Substitutions in a minibinder against a gluconate 2-dehydrogenase subunit 3 family protein

The starting design was a helical minibinder of 90 residues that rested mainly through its fourth helix on a largely helical site. Its target was a gluconate 2-dehydrogenase subunit 3 family protein from the Bacteroidota/Chlorobiota group, possibly a single domain. Nothing was measured in a laboratory, and all structures and outcomes were computed.

Target sequence: MIPQFKNLNESEKTALLDAPALIAVLIAGADNNIDEKEINYSEKIAHYRAGNNESMLQDYYLEVDKFIHDAIAQQINTLPKDLIERQNILSEELAKLNEILPKLDKGFATELYKSYLTFATSVAKSSGGLWGYASITPEEERLLGLSMINNPAL

Starting design: NLVKELKELIDKFDKDKKAKKPKDFFYSKKNEKVIEKFDKYLHENDDSDDDEVFQYLFQLKLSIIDIDDKDKFVKKAKKLIDKAEEELKQ

A model of the two together, with the target as the first chain:
């Protein structure tokens, strides 16, 4: 149970619980092909966050950890193979969080949003230097910034 | 070896008064070779659930991105790298 979700309906809870899977596919597939190693890495990130008993997000990531593998598999099976169409669909689904995050405690929503940003960056950097060291293209910066999601602290 | 190199990088970050965020320091161009070794190790050992060295180093990599506060990062990173070093001696 996630106490901070008590005022959300089931559709809103599902949208927040699916967000890491959507982010994982968005980032792992950014170079057109969905990279299986980045997907596996994303599942490990969720698992380690679920184990962090000092985090206010532990209960959230405990639930994410249960379903992220299947959620990612379903997204891969249903999303179009065209890169632009896939990115647009994922961005539209993630943008729905903008109607949900304001319903949460502001401190919790802010930490959850920050966790989405660090999750995206960690998935991108799991393969080493591809996303890494020199210059970040505008496309890479847009994706890692999750620009479709509004910062709830503002 | 990798653990020793990472320990030296953590000490360099700690001592560098101009270095503020772990992500910016560790992912700088001058540290690229050590970070590539780090990523290669994690990539090649990602299927070992019982590898304690892997677990400590994976947590270290996440901490570089997740923790912006220099003092909090250094405290956690030193603990993780010391545990990895101890495990290698067994």
């Amino acid at each position: 149970m996630i106490p901070q979700f008590k005022n959300l309906n089931e559709s809103e809870k599902t949208a927040l619980l699916d967000a890491p899977a959507l982010i994982a596919v968005l980032i792992a597939g950014a170079d057109n092909n969905i990279d299986e190693k980045e997907i596996n890495y994303s599942e490990k990130i969720a698992h380690y966050r679920a184990g962090n008993n000092e985090s206010m997000l532990q209960d959230y990531y405990l639930e994410v950890d249960k379903f992220i593998h299947d959620a990612i598999a379903q997204q891969i099976n249903t999303l179009p193979k065209d890169l632009i169409e896939r990115q647009n669909i994922l961005s539209e689904e993630l943008a729905k969080l903008n109607e949900i995050l304001p319903k949460l405690d502001k401190g919790f929503a802010t930490e959850l949003y920050k966790s989405y940003l660090t999750f995206a960056t960690s998935v991108a950097k799991s393969s080493g230097g591809l996303w890494g060291y020199a210059s970040i293209t505008p496309e890479e910066e847009r994706l890692l910034g999750l620009s479709m999601i509004n910062n709830p602290a503002l | 070896n990798l653990v020793k190199e990472l320990k030296e990088l953590i000490d360099k970050f700690d001592k560098d008064k101009k270095a503020k965020k772990p992500k910016d320091f560790f992912y700088s161009k001058k540290n690229e070779k050590v970070i590539e070794k780090f990523d290669k190790y994690l990539h090649e050992n990602d299927d070992s659930d019982d590898d304690e060295v892997f677990q400590y180093l994976f947590q270290l990599k996440l901490s570089i991105i997740d923790i912006d506060d220099k003092d909090k990062f250094v405290k956690k990173a030193k603990k993780l790298i010391d545990k990895a070093e101890e495990e290698l001696k067994q």

On that helix, F58 lay among the target's Y41, K44, I45 and Y48, while L62 met target I45 and I65 met target T118, T121 and S122. The binder's Y27, E32 and I35 gathered around Y133 in a target loop. This design served as the current lead until a variant surpassed it.

The first trial made K23M in the binder's second helix, where the lysine only grazed target T121. The variant was predicted to bind more weakly than the current lead. Methionine settled against target T121 and K125, but binder I65 lost touch with target T118. Other contacts also formed, so the interface did not readily explain the decline.

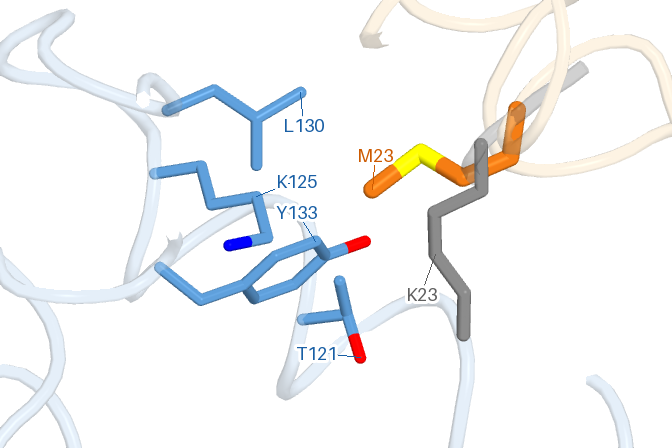
K23M near target T121, K125, L130 and Y133, with the old side chain gray, the new one orange and target residues blue. Throughout, dashed lines are the polar contacts of just the one model drawn; the discussion ignores those that don't recur across predictions.

The next trial, Q55M, replaced a fourth-helix glutamine that leaned on target Y48 and hydrogen-bonded to it. Predicted recognition of the target was far poorer than in the current lead. The model could not place the binder reliably. Methionine is similar in length but lacks the amide, so this design may have depended on the polar contact.

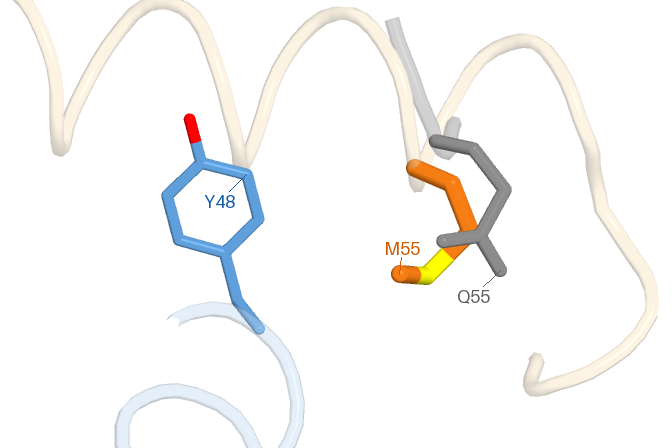
Q55M beside target Y48.

Q55I/K61I changed the same glutamine along with a lysine on that helix that hydrogen-bonded to the backbone of target K125. The pair appeared strongly detrimental to predicted binding, and no dependable arrangement emerged. Isoleucine could supply neither hydrogen bond, although the cost could not be divided between the substitutions.

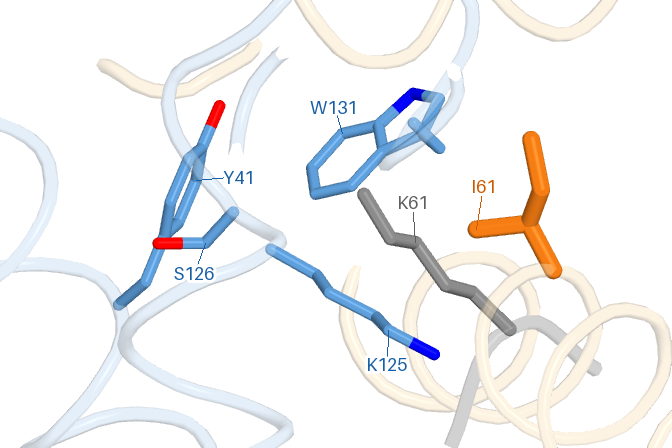
K61I with target Y41, K125, S126 and W131.

D66S altered the fourth-helix aspartate that formed a salt bridge with target R49. Predicted binding moved sharply downward, and the binder's position became uncertain. Serine is shorter and uncharged, which suggested that the arginine needed an acidic partner here.

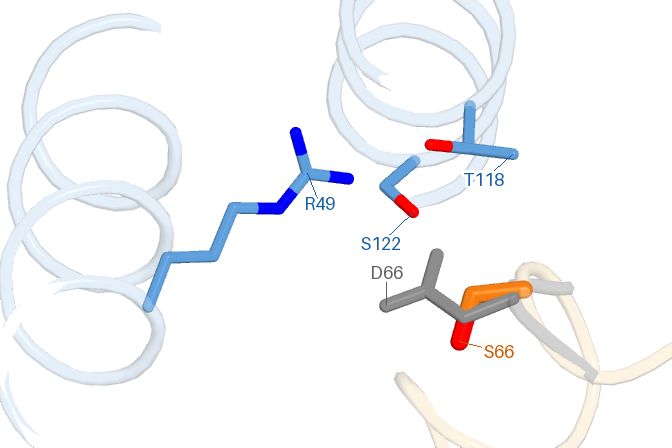
D66S laid onto the earlier design's pose, with target R49, T118 and S122.

D46I changed a binder loop residue that had a backbone hydrogen bond to target K44. With this substitution, the complex was predicted to form more readily. Isoleucine nestled among target K37, N40, Y41 and K44, probably because the tyrosine ring and the lysines' hydrocarbon stems suited a nonpolar neighbor. Binder H43 and D47 gained hydrogen bonds to the target's S126 backbone and N40, respectively, and binder F54 reached target K44. This variant became the current lead.

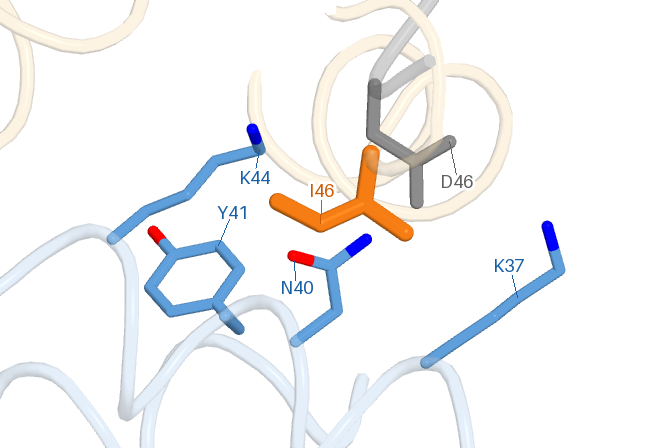
D46I among target K37, N40, Y41 and K44.

E52L replaced a fourth-helix glutamate with no persistent target contact. Predicted binding was about on par with the current lead. Leucine also stayed clear of the target, which probably explained the indifference, and the substitution was not kept.

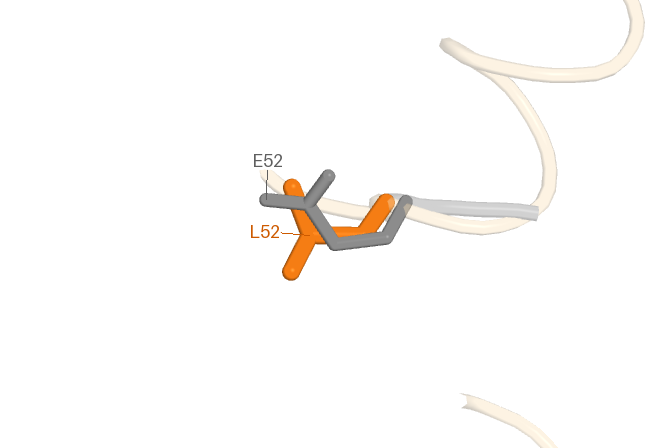
E52L, with no target residue close enough to be drawn.

S28W placed tryptophan at a binder loop position that likewise had no lasting contact. The modelled association was far weaker than in the current lead, and the complex could not be modelled with confidence. No lost serine contact accounted for this, though the bulky ring may have disturbed the loop next to binder Y27.

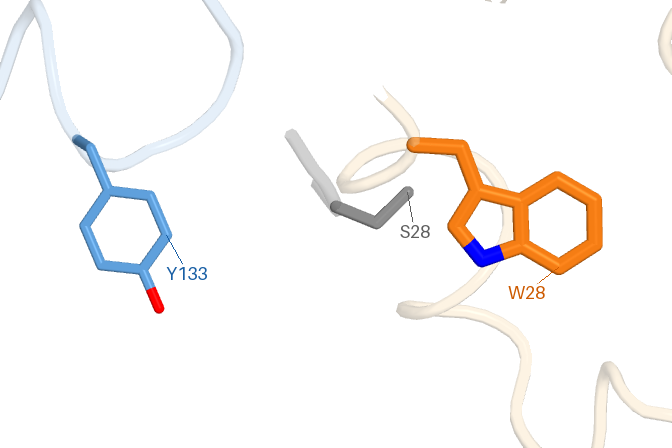
S28W near target Y133.

F54M/L62N changed two fourth-helix residues, the phenylalanine lying against target K44 and the leucine against target I45 and Y48. Recognition was predicted to be much poorer. Methionine made no regular contact, and asparagine kept Y48 but lost I45. Binder E32 and I35 returned to target Y133 and binder K76 hydrogen-bonded to target Y48, without compensating. Reduced nonpolar coverage was a plausible cause, with either substitution or both responsible.

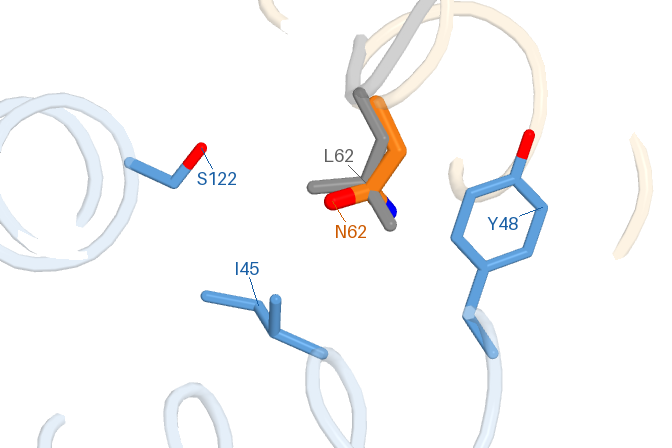
L62N with target I45, Y48 and S122.

E44Y/K61L replaced a third-helix glutamate that brushed target K37 and the binder lysine that now hydrogen-bonded to target Y41. Together they appeared highly detrimental to computed binding, leaving no trustworthy placement. Losing the hydrogen bond, or the negative charge near K37, could have contributed.

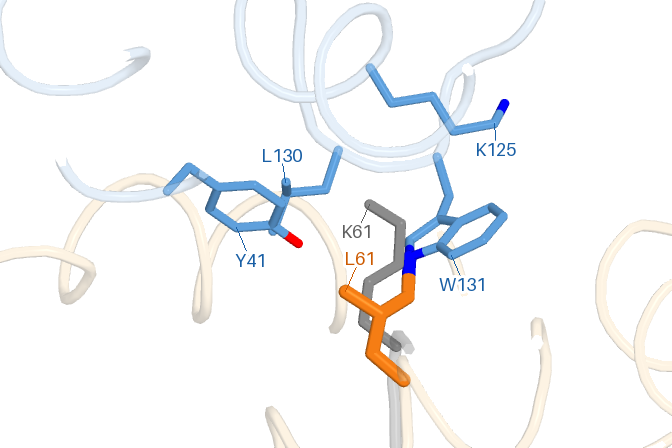
K61L with target Y41, K125, L130 and W131.

Y27F/K61M removed the hydroxyl from a second-helix tyrosine resting on target K125 and again replaced the lysine bonded to target Y41. Predicted binding fell steeply. Phenylalanine kept K125 and reached target W131, as did binder I35, but methionine had no stable partner and binder H43 left target K37. Every nonpolar replacement at binder position 61 had fared badly, hinting at a polar preference, though none was tested alone.

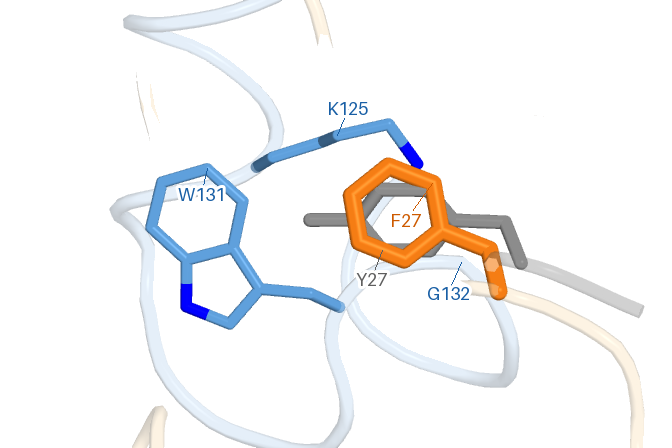
Y27F with target K125, W131 and G132.

F58L shrank the binder's central ring, which touched target Y41, K44, I45 and Y48. The complex was predicted to form less readily. Leucine held Y41 and K44 but missed I45 and Y48, and binder K61 lost its hydrogen bond to Y41. Despite gains at the edges, the smaller side chain seemed unable to span this patch.

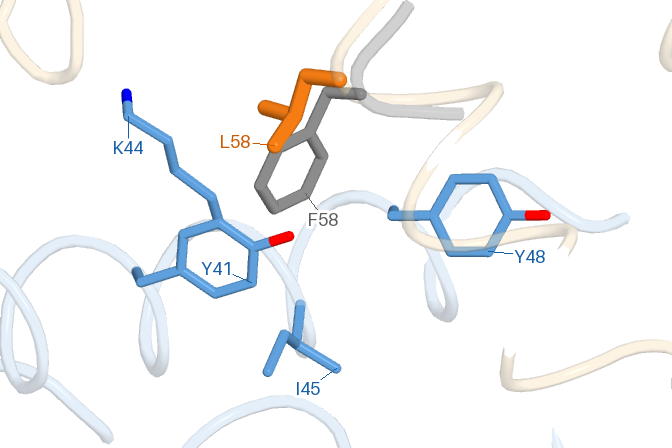
F58L facing target Y41, K44, I45 and Y48.

H43I/K61S replaced a third-helix histidine that touched target K37 and hydrogen-bonded to the target's S126 backbone, together with the lysine bonded to target Y41. Predicted binding was better than that of the current lead. Isoleucine lay against S126, and serine hydrogen-bonded to target K125. That lysine also gained a hydrogen bond from binder Y27 and a salt bridge with binder D39, while binder I65 lost target S122. Removing a long, positive side chain may have let these partners gather around K125, but neither substitution was isolated. Both were carried forward as the current lead.

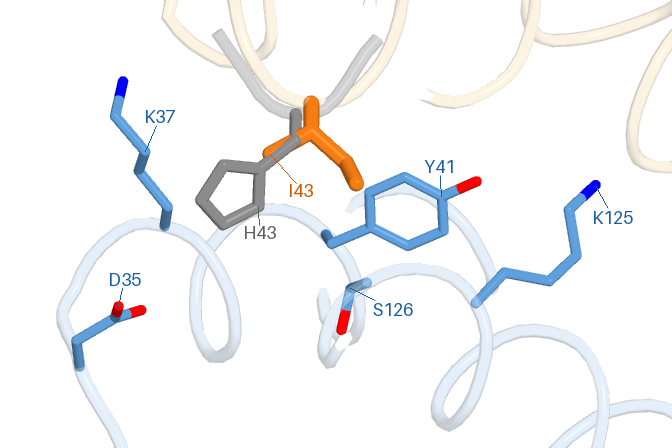
H43I with target D35, K37, Y41, K125 and S126.

Y27K replaced the tyrosine that now hydrogen-bonded to target K125 and lay against it, W131 and Y133. The variant was predicted to hold the target far more weakly. The new lysine kept W131 but brought its positive charge close to K125, and binder I43 lost target S126. Repulsion and the missing ring probably outweighed the new contacts that binder K29, I35 and D39 made along the target loop.

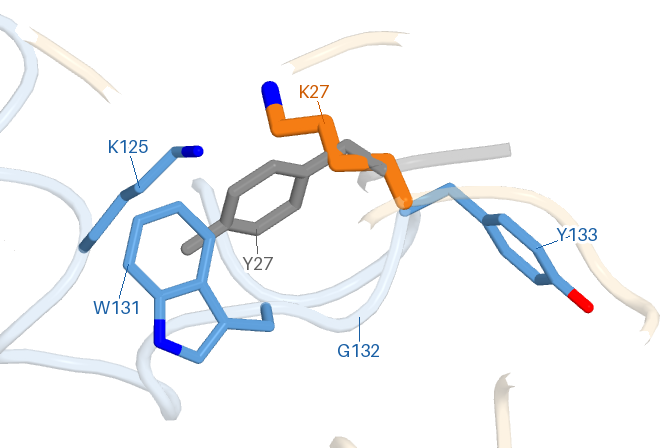
Y27K with target K125, W131, G132 and Y133.

I46D/F58L restored the loop aspartate and again reduced the central ring. Binder I46 had touched target K37, N40, Y41 and K44, with a backbone hydrogen bond to N40, while F58 covered target Y41, K44, I45 and Y48. Modelled recognition was far poorer, with no convincing docked arrangement. Both replacement residues had been the less favorable choice in earlier trials, so both probably contributed by uncovering the surface around Y41 and K44.

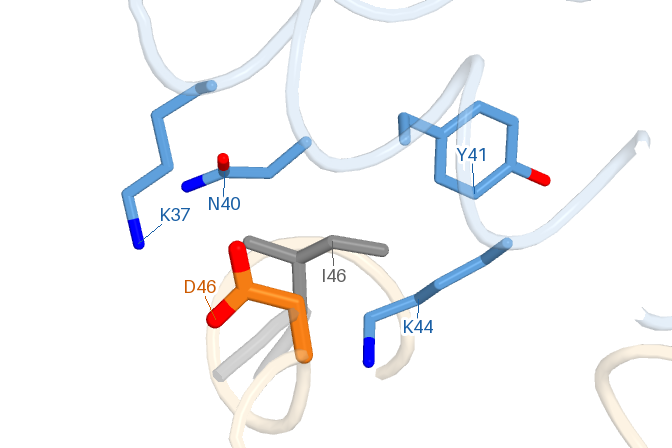
I46D with target K37, N40, Y41 and K44.

F54V shortened the fourth-helix side chain lying against target K44. It appeared detrimental to predicted binding. Valine lost that contact, and a regained hydrogen bond between binder Q55 and target Y48 did not make up for it. Since methionine had also missed K44, a broad ring seemed better suited to the lysine's stem.

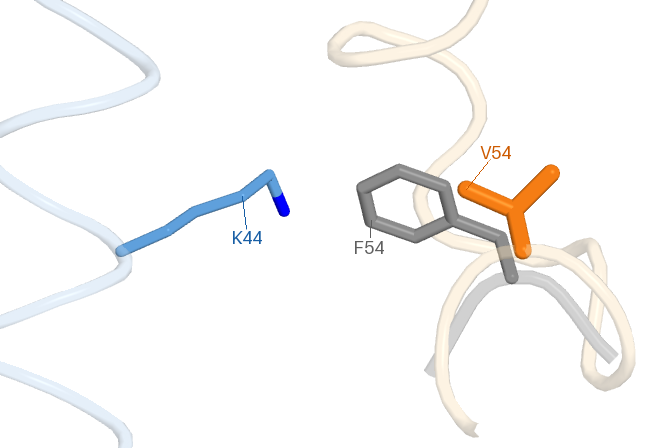
F54V beside target K44.

Y27L/I46D replaced both the tyrosine engaging target K125, W131 and Y133 and the isoleucine among target K37, N40, Y41 and K44. Computed binding dropped sharply, and the model found no secure position for the binder. Weakening two separate parts of the interface was a likely cause, though their shares were unresolved.

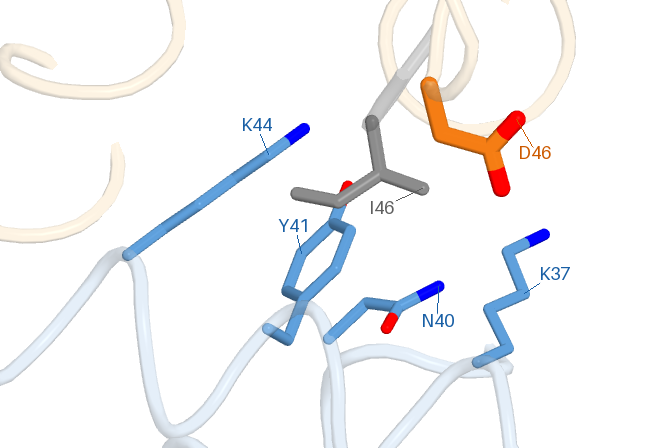
I46D, made together with Y27L, near target K37, N40, Y41 and K44.

The best design overall was H43I/D46I/K61S. It was predicted to bind far better than the starting design, and its interface was modelled with confidence.

Final design: NLVKELKELIDKFDKDKKAKKPKDFFYSKKNEKVIEKFDKYLIENIDSDDDEVFQYLFQLSLSIIDIDDKDKFVKKAKKLIDKAEEELKQ

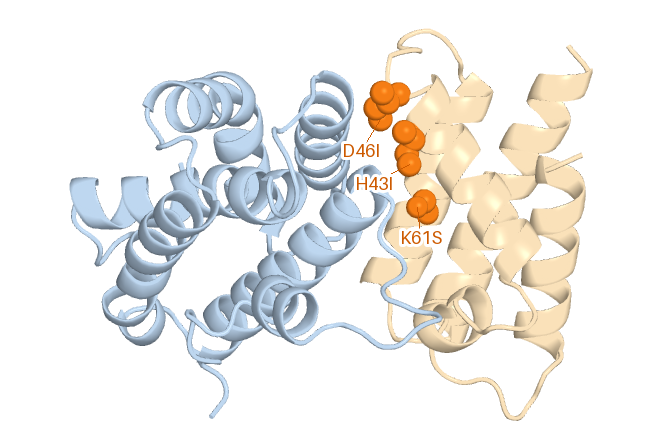
The whole final complex, with the target pale blue, the binder pale orange and the side chains changed by H43I/D46I/K61S as orange spheres.

The predictions favored nonpolar coverage of the target helix running from K37 to Y48, with isoleucine at binder position 46 and phenylalanine at 54 and 58. Binder L62 extended that cover, although it was changed only in a pair. Around target K125, they favored tyrosine at binder position 27, which also met target W131 and Y133, and the combination of I43 with a small, polar S61. The binder's D66 was best left acidic opposite target R49. Binder D39, D47 and D49 paired with target K125, K37 and K44, respectively, but like I65 were never varied.

The predictions disfavored smaller side chains at binder positions 54 and 58, aspartate at 46, positive charge at 27, tryptophan at 28 and methionine at 23. Nonpolar replacements of binder Q55 in the starting design also fared badly, as did those of K61 in combinations. Added hydrophobicity was therefore no general remedy, and its clearest predicted benefit came where it covered the target's Y41 and the neighboring lysine stems.